Scientist: The target is the ribonuclease VapC from Pseudomonadota: MILLDTSVWIDHFRQKDAQVAAILQSGLALTHPFVIGELACGSLKSRTSILGLLGTLPQARAAREHEALFFIDRHKLMGQGIGYIDAHLLAATALTEGAKLWTRDKRLGALAQRLELAYLKAAH

The starting binder is an antibody Fv: VH: QITLKESGPTLVKPTQTLTLTCTFSGFSLDEDGGAASWIRQPPGKALEWLASIFDFGLNLNNPSLKSRLTVTKDTSKNQVVLTMTNMDPVDTATYYCARLLFSLPKVVAFDIWGQGTLVTVSS VL: DIQMTQSPSSLSTSVGDRVTITCRASQDIKKRVAWYQQKPGKAPKLLIYAADTLESGVASRFSGSGSGTDFTFTISSLQPEDVATYFCQQNYRYPFTFGQGTKLEIK

The predicted pose of the binder on its target:
Amino acid sequence: MILLDTSVWIDHFRQKDAQVAAILQSGLALTHPFVIGELACGSLKSRTSILGLLGTLPQARAAREHEALFFIDRHKLMGQGIGYIDAHLLAATALTEGAKLWTRDKRLGALAQRLELAYLKAAH
Amino acid sequence: QITLKESGPTLVKPTQTLTLTCTFSGFSLDEDGGAASWIRQPPGKALEWLASIFDFGLNLNNPSLKSRLTVTKDTSKNQVVLTMTNMDPVDTATYYCARLLFSLPKVVAFDIWGQGTLVTVSS
Amino acid sequence: DIQMTQSPSSLSTSVGDRVTITCRASQDIKKRVAWYQQKPGKAPKLLIYAADTLESGVASRFSGSGSGTDFTFTISSLQPEDVATYFCQQNYRYPFTFGQGTKLEIK
Repeated sequence: MILLDTSVWIDHFRQKDAQVAAILQSGLALTHPFVIGELACGSLKSRTSILGLLGTLPQARAAREHEALFFIDRHKLMGQGIGYIDAHLLAATALTEGAKLWTRDKRLGALAQRLELAYLKAAH
Repeated sequence: QITLKESGPTLVKPTQTLTLTCTFSGFSLDEDGGAASWIRQPPGKALEWLASIFDFGLNLNNPSLKSRLTVTKDTSKNQVVLTMTNMDPVDTATYYCARLLFSLPKVVAFDIWGQGTLVTVSS
Repeated sequence: DIQMTQSPSSLSTSVGDRVTITCRASQDIKKRVAWYQQKPGKAPKLLIYAADTLESGVASRFSGSGSGTDFTFTISSLQPEDVATYFCQQNYRYPFTFGQGTKLEIK
């Protein structure tokens, strides 16, 4: 299962990504309430269609507030150039068995890789 | 008035690939307001959702059919095409095209249906 | 997957009677239920969405209620043209799923 970060969705809307479509068709796509929220705050073309799609996908297990704070402390995520939403996505990926995080953000991607939570795009 | 019409073969042999086309009239597939969908019904059985196609080349396929389904959209012809590989007699059904309507923040229902086309899979 | 279980599977009753059909979801789906009517050889017709909202042009004798896991469809006074199979459907989560149907007949 692959949690798609906001950056992955935005890039797909600008230039279609065949891998995003394939992941969705294979039933491997996960969402997160904060990714949906970030996309809802943006200027979306086909807003109704996209938010409708996202609302029907399975969600990664969202961390509770105390779980996210514990996760930040345990894995030393402070001062790494990521925000609270990014930390929530890392935590949700860790809480969801077999999940990997796909992001276009370099800093978040590096932390996901360090934690063995990164989705390895183009791994053939 | 929005109408949907299914077209394609009515008889397919086992292992062959089925291709069905849904043509929209009175509604443009370029417009934000719904997703073209495929639903089938075996004789005397429940309806089964197959796929819905969304914008930006995105679609959802029923996981029970996995890689057997491909749905594509041709907005210039106002058409949606279902391709289903490795047909088997258990796939004998009436195949419907329908519109899945949205009203944010929710999916509403399949509000408009085509007449359906019976596809028989037999040697 | 969210399973939708209808009851009864068939029903035979008289013109003018009140008809009640139930649908149970395998998990909380809020009010994300639609009800369809299907006559023999015809496509389904949407009657009710969002559990209780009547589709435009649908007769007022049709109604729906419920939230969470238990949903009810009602015909207040059965008419001869209401002979059909009725389906519930959830649109809360992918994959979208239908009840097995309730065949309604007149005695």

Where do they meet?

Colleague: Mainly along target residues Lys45 to Thr56, a largely helical stretch, and at nearby His12, Phe13 and Leu24. Binder residues are marked HC or LC for heavy or light chain and numbered sequentially along each chain; unmarked residues are the target's. Every structure and outcome here is a computed prediction, not a laboratory measurement.

Scientist: LC Arg93 hydrogen-bonds to the Gly55 backbone. Is the LC Arg93Lys mutant predicted to bind worse than the starting design?

Colleague: Yes, worse, so the start remains the running best. Lysine bonds to the Leu57 backbone instead. Arginine's longer, broader side chain may suit this spot better.

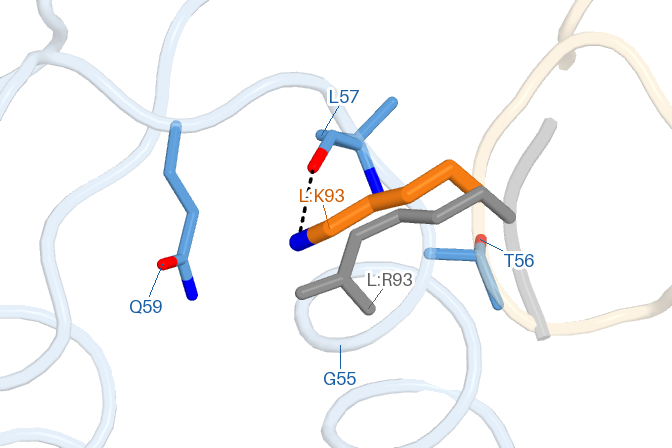
LC Arg93Lys near Gly55, Thr56 and Leu57, with the old side chain gray, the new one orange and target residues blue. Here and below, any dashes link polar atoms that lie close in one sampled model; the text goes by what most predictions agree on, which may be fewer bonds.

Scientist: HC Asn61 only grazes Gln25. Where does HC Asn61Asp stand against the running best in predicted binding?

Colleague: Behind it. Aspartate grazes Gln25 too, so the contacts don't explain the drop.

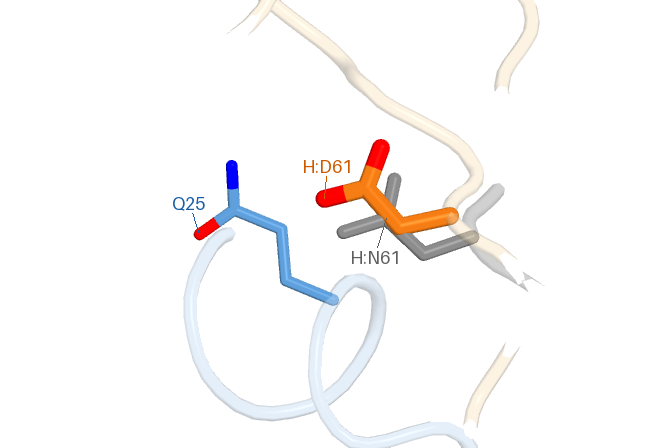
HC Asn61Asp beside target Gln25.

Scientist: HC Phe102Met + LC Arg93Phe replaces a ring lying against Thr48, Ser49 and Gly52, along with the arginine bonded to Gly55. Is the target expected to be bound less tightly?

Colleague: Yes, much less tightly. Methionine keeps only Gly52, while LC Phe93 rests against Leu57 and Pro58 without the hydrogen bond. Either loss could contribute.

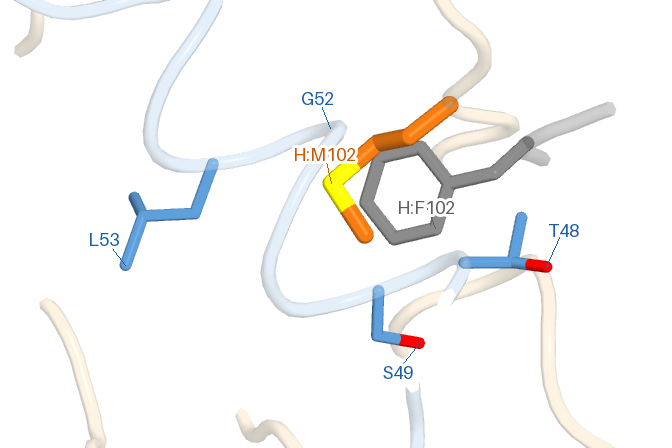
HC Phe102Met with target Thr48, Ser49, Gly52 and Leu53.

Scientist: HC Leu58 nestles against His12, Leu24 and Leu53. I'm curious whether HC Leu58Lys gives a firmer predicted hold.

Colleague: No, a far weaker one. Lysine retains only His12, and neighboring contacts rearrange. A charge is probably unwelcome beside the target's leucines.

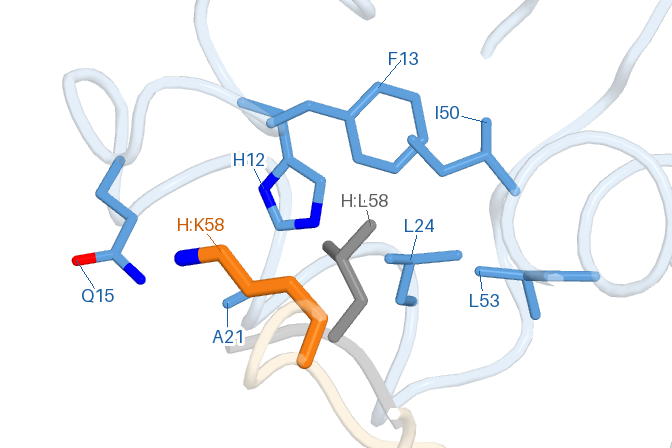
HC Leu58Lys among target His12, Leu24 and Leu53.

Scientist: HC Phe102Tyr + LC Arg93Lys revisits the ring on Thr48, Ser49 and Gly52 and the bond to Gly55. Is its modelled binding worse than the running best's?

Colleague: Yes, worse. Tyrosine adds a hydrogen bond to Ser49 but leaves Gly52, lysine finds no stable partner, and HC Asp32 loses its bond to the Arg47 backbone. The lysine is unfavorable alone, so tyrosine's own effect is unclear.

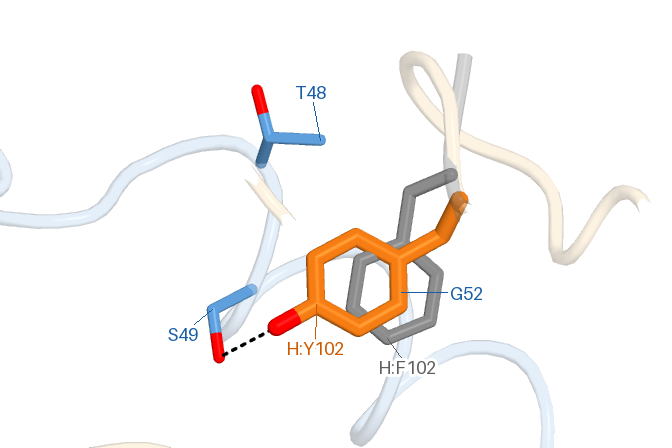
HC Phe102Tyr with target Thr48, Ser49 and Gly52.

Scientist: HC Leu58Tyr puts a ring where leucine meets His12, Leu24 and Leu53. Where does its predicted binding stand?

Colleague: Behind the running best. Tyrosine keeps both leucines but loses His12, and the HC Phe56 backbone loses its hydrogen bond to His12. Taken with the lysine mutant, this suggests a preference for a compact, nonpolar side chain.

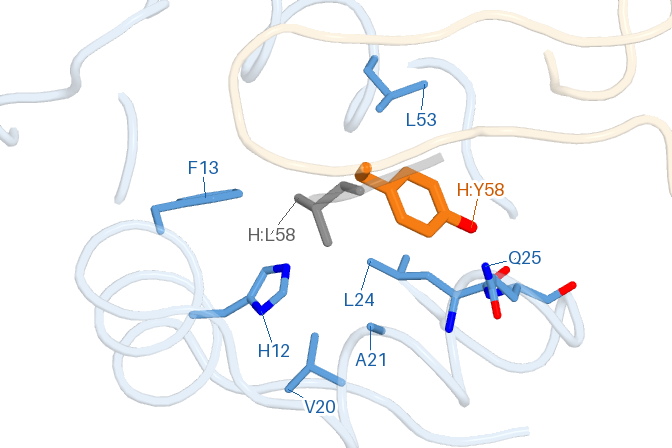
HC Leu58Tyr among target His12, Leu24 and Leu53.

Scientist: HC Lys106 has no lasting contact with the target. Will computed binding be less tight after HC Lys106Gly?

Colleague: No, tighter, and this becomes the running best. Glycine merely brushes Gly52, which explains little. Removing a long, charged side chain may let the loop settle more comfortably.

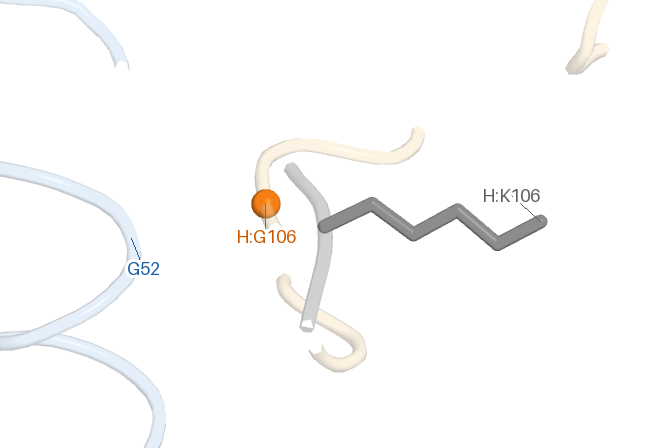
HC Lys106Gly near target Gly52.

Scientist: On that background, HC Phe54Tyr + HC Phe56Ser alters a ring on Ser49 and Leu53 and another on Phe13, Lys45 and Ile50. Is the target predicted to be held more firmly?

Colleague: No, far less firmly. The binder shifts, placing tyrosine against Ala22, Gln25 and Ser26, and serine against Ala18. HC Leu58 loses Trp9, His12 and Leu24. One or both phenylalanines probably anchor the original orientation.

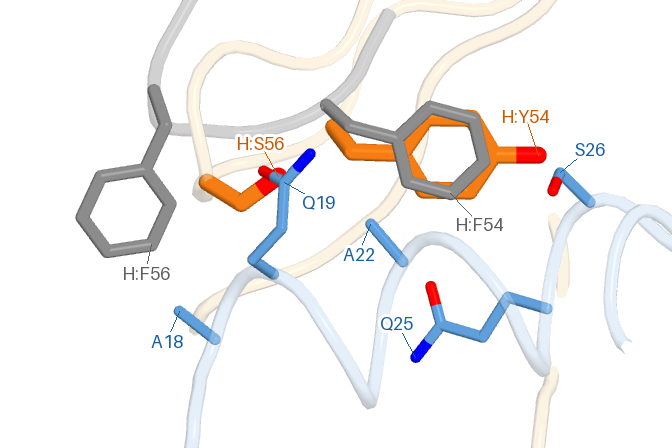
HC Phe54Tyr + HC Phe56Ser, with the old binder overlaid on the new pose, near target Ala18, Ala22, Gln25 and Ser26.

Scientist: HC Asp32 touches Ser46 and hydrogen-bonds to the backbone from Arg47 to Ser49 and to the Thr48 and Ser49 side chains. HC Phe102 still covers Thr48, Ser49 and Gly52. Is HC Asp32Thr + HC Phe102Ser predicted to bind worse?

Colleague: Yes, worse. Threonine only skims Ser46, while serine bonds to the Ser49 and Leu53 backbones. Those bonds may not make up for the aspartate's network, though neither change is tested alone.

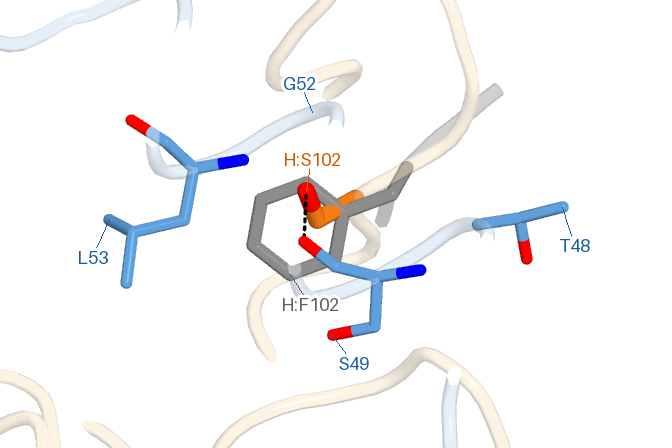
HC Phe102Ser with target Thr48, Ser49, Gly52 and Leu53.

Scientist: HC Phe102Ile + HC Leu104Glu replaces that same ring and a leucine resting on Thr48 and Leu51. Where does this mutant stand in predicted binding?

Colleague: Ahead, so both changes join HC Lys106Gly in the running best. Isoleucine keeps Thr48 and Ser49, and glutamate lightly touches Arg47 and Thr48. The thinner contacts don't explain the gain. Glutamate might benefit from Arg47's positive charge, but neither change can be credited separately.

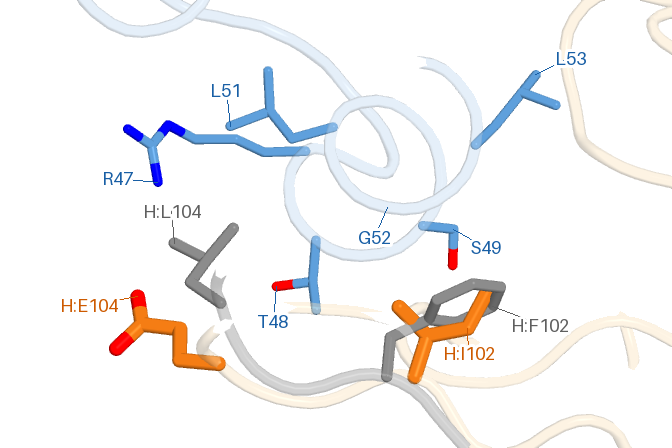
HC Phe102Ile + HC Leu104Glu near target Arg47, Thr48, Ser49 and Leu51.

Scientist: The HC Gly33 backbone hydrogen-bonds to Ser49. Is the target expected to be bound less tightly after HC Gly33Arg?

Colleague: Yes, much less tightly. Arginine makes no persistent contact, and neighboring HC Asp32 loses bonds to Arg47 and Thr48. A bulky side chain probably disturbs the loop that positions the aspartate.

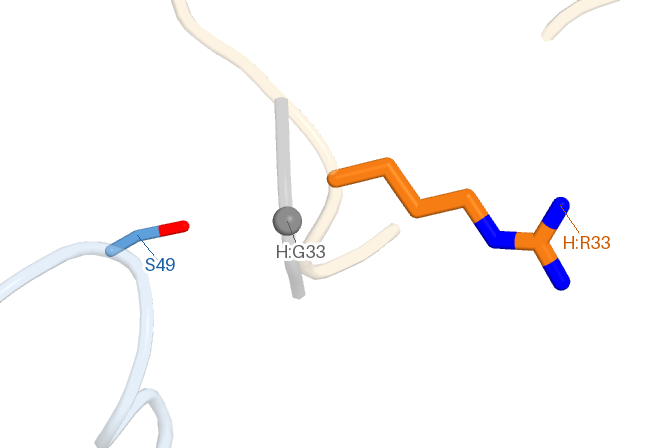
HC Gly33Arg near target Ser49.

Scientist: LC Tyr94 leans on Gly27 and forms a backbone-to-backbone hydrogen bond with Thr56. Does LC Tyr94Phe give a firmer modelled grip than the running best?

Colleague: No, a much looser one. The backbone bond survives, but the Gly27 contact goes, as does the salt bridge from HC Asp55 to Lys45. Only a hydroxyl is removed, so that group may help seat the wider interface.

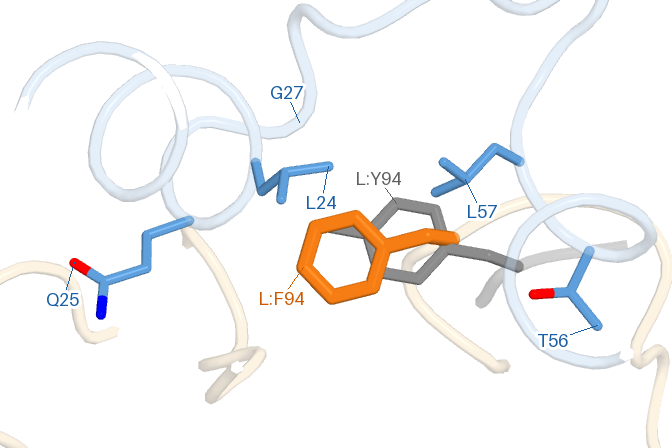
LC Tyr94Phe with target Gly27, Thr56 and Leu57.

Scientist: HC Leu29 has no regular target contact, while HC Val107 sits against Thr56. Is HC Leu29Ile + HC Val107Thr worse in predicted binding?

Colleague: Yes, far worse. Neither new residue engages the target steadily, and HC Phe54, HC Asp55 and HC Phe56 each lose a contact. Threonine's polarity may spoil the packing, or isoleucine may reshape its own loop.

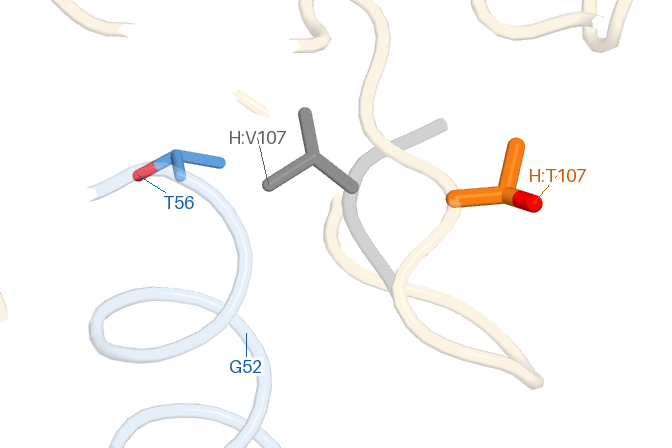
HC Val107Thr near target Gly52 and Thr56.

Scientist: HC Ser103 just brushes Thr48, and HC Val108 has no stable target partner. Where do the predictions place HC Ser103Leu + HC Val108Phe?

Colleague: Far behind the running best. Leucine makes no lasting contact. Phenylalanine reaches Gly52, Leu53 and Thr56, but HC Asp32 loses bonds to Arg47 and Thr48. The extra bulk may gain packing at that network's expense.

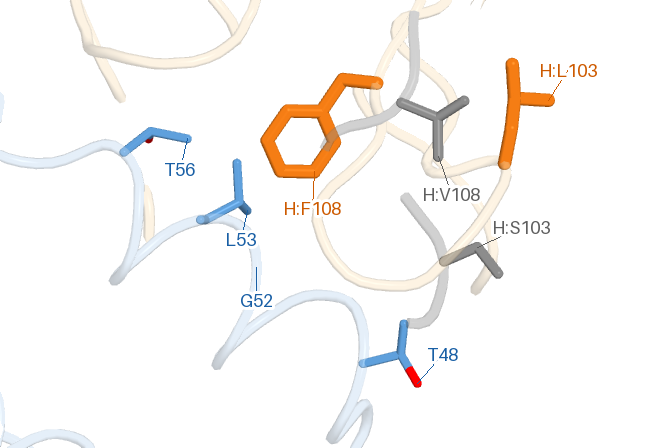
HC Ser103Leu + HC Val108Phe with target Thr48, Gly52, Leu53 and Thr56.

Scientist: HC Ser103Leu + LC Tyr94Phe alters the serine near Thr48 and the tyrosine on Gly27 and Thr56. Will predicted binding be less tight?

Colleague: Yes, by a wide margin. Leucine again lacks a partner, phenylalanine keeps only the Thr56 backbone bond, and HC Asp32 loses bonds to the Arg47 and Thr48 backbones. LC Tyr94Phe is very costly alone, so leucine's share is uncertain.

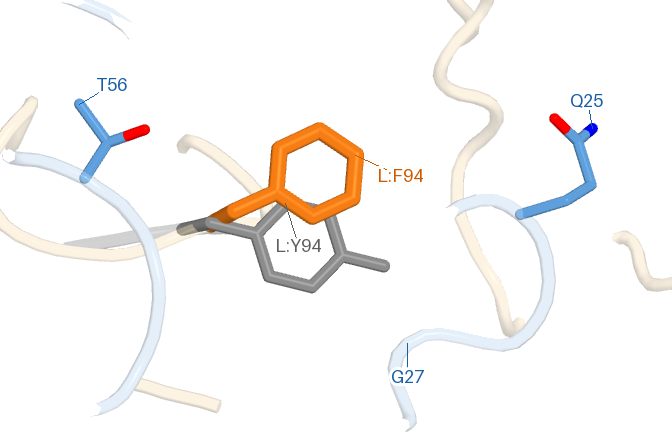
LC Tyr94Phe with target Gln25, Gly27 and Thr56.

Scientist: Which design is best overall?

Colleague: The one carrying HC Phe102Ile + HC Leu104Glu + HC Lys106Gly. It is predicted to bind far better than the start, and its interface is modelled with confidence. Its sequence is: VH: QITLKESGPTLVKPTQTLTLTCTFSGFSLDEDGGAASWIRQPPGKALEWLASIFDFGLNLNNPSLKSRLTVTKDTSKNQVVLTMTNMDPVDTATYYCARLLISEPGVVAFDIWGQGTLVTVSS VL: DIQMTQSPSSLSTSVGDRVTITCRASQDIKKRVAWYQQKPGKAPKLLIYAADTLESGVASRFSGSGSGTDFTFTISSLQPEDVATYFCQQNYRYPFTFGQGTKLEIK

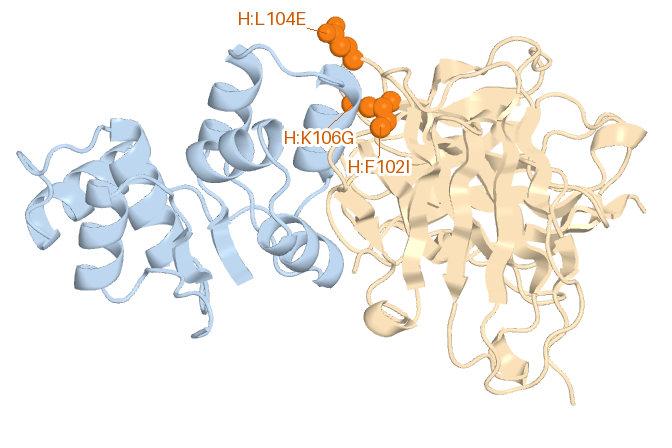
The whole final complex, with the target pale blue, the binder pale orange and side chains that differ from the start as orange spheres.

Scientist: So what does this target want from a binder?

Colleague: The predictions favor a polar anchor beside a hydrophobic patch. HC Asp32 supplies hydrogen bonds along Arg47 to Ser49, with tiny HC Gly33 next door, and HC Asp55 pairs with Lys45. The rings of HC Phe54 and HC Phe56, with nonpolar HC Leu58 and HC Leu60, cover the patch around Trp9, Phe13, Leu24, Ile50 and Leu53. Around Thr56, the favored set is hydrophobic HC Val107 and LC Phe96, LC Arg93 reaching the Gly55 backbone, and LC Tyr94 with its hydroxyl intact.

In the third HC binding loop, the predictions favor HC Gly106 and, as a pair, branched HC Ile102 with acidic HC Glu104. They disfavor a positive charge or a ring in place of HC Leu58, bulk in place of HC Gly33, and new packing that comes at the cost of HC Asp32's hydrogen bonds.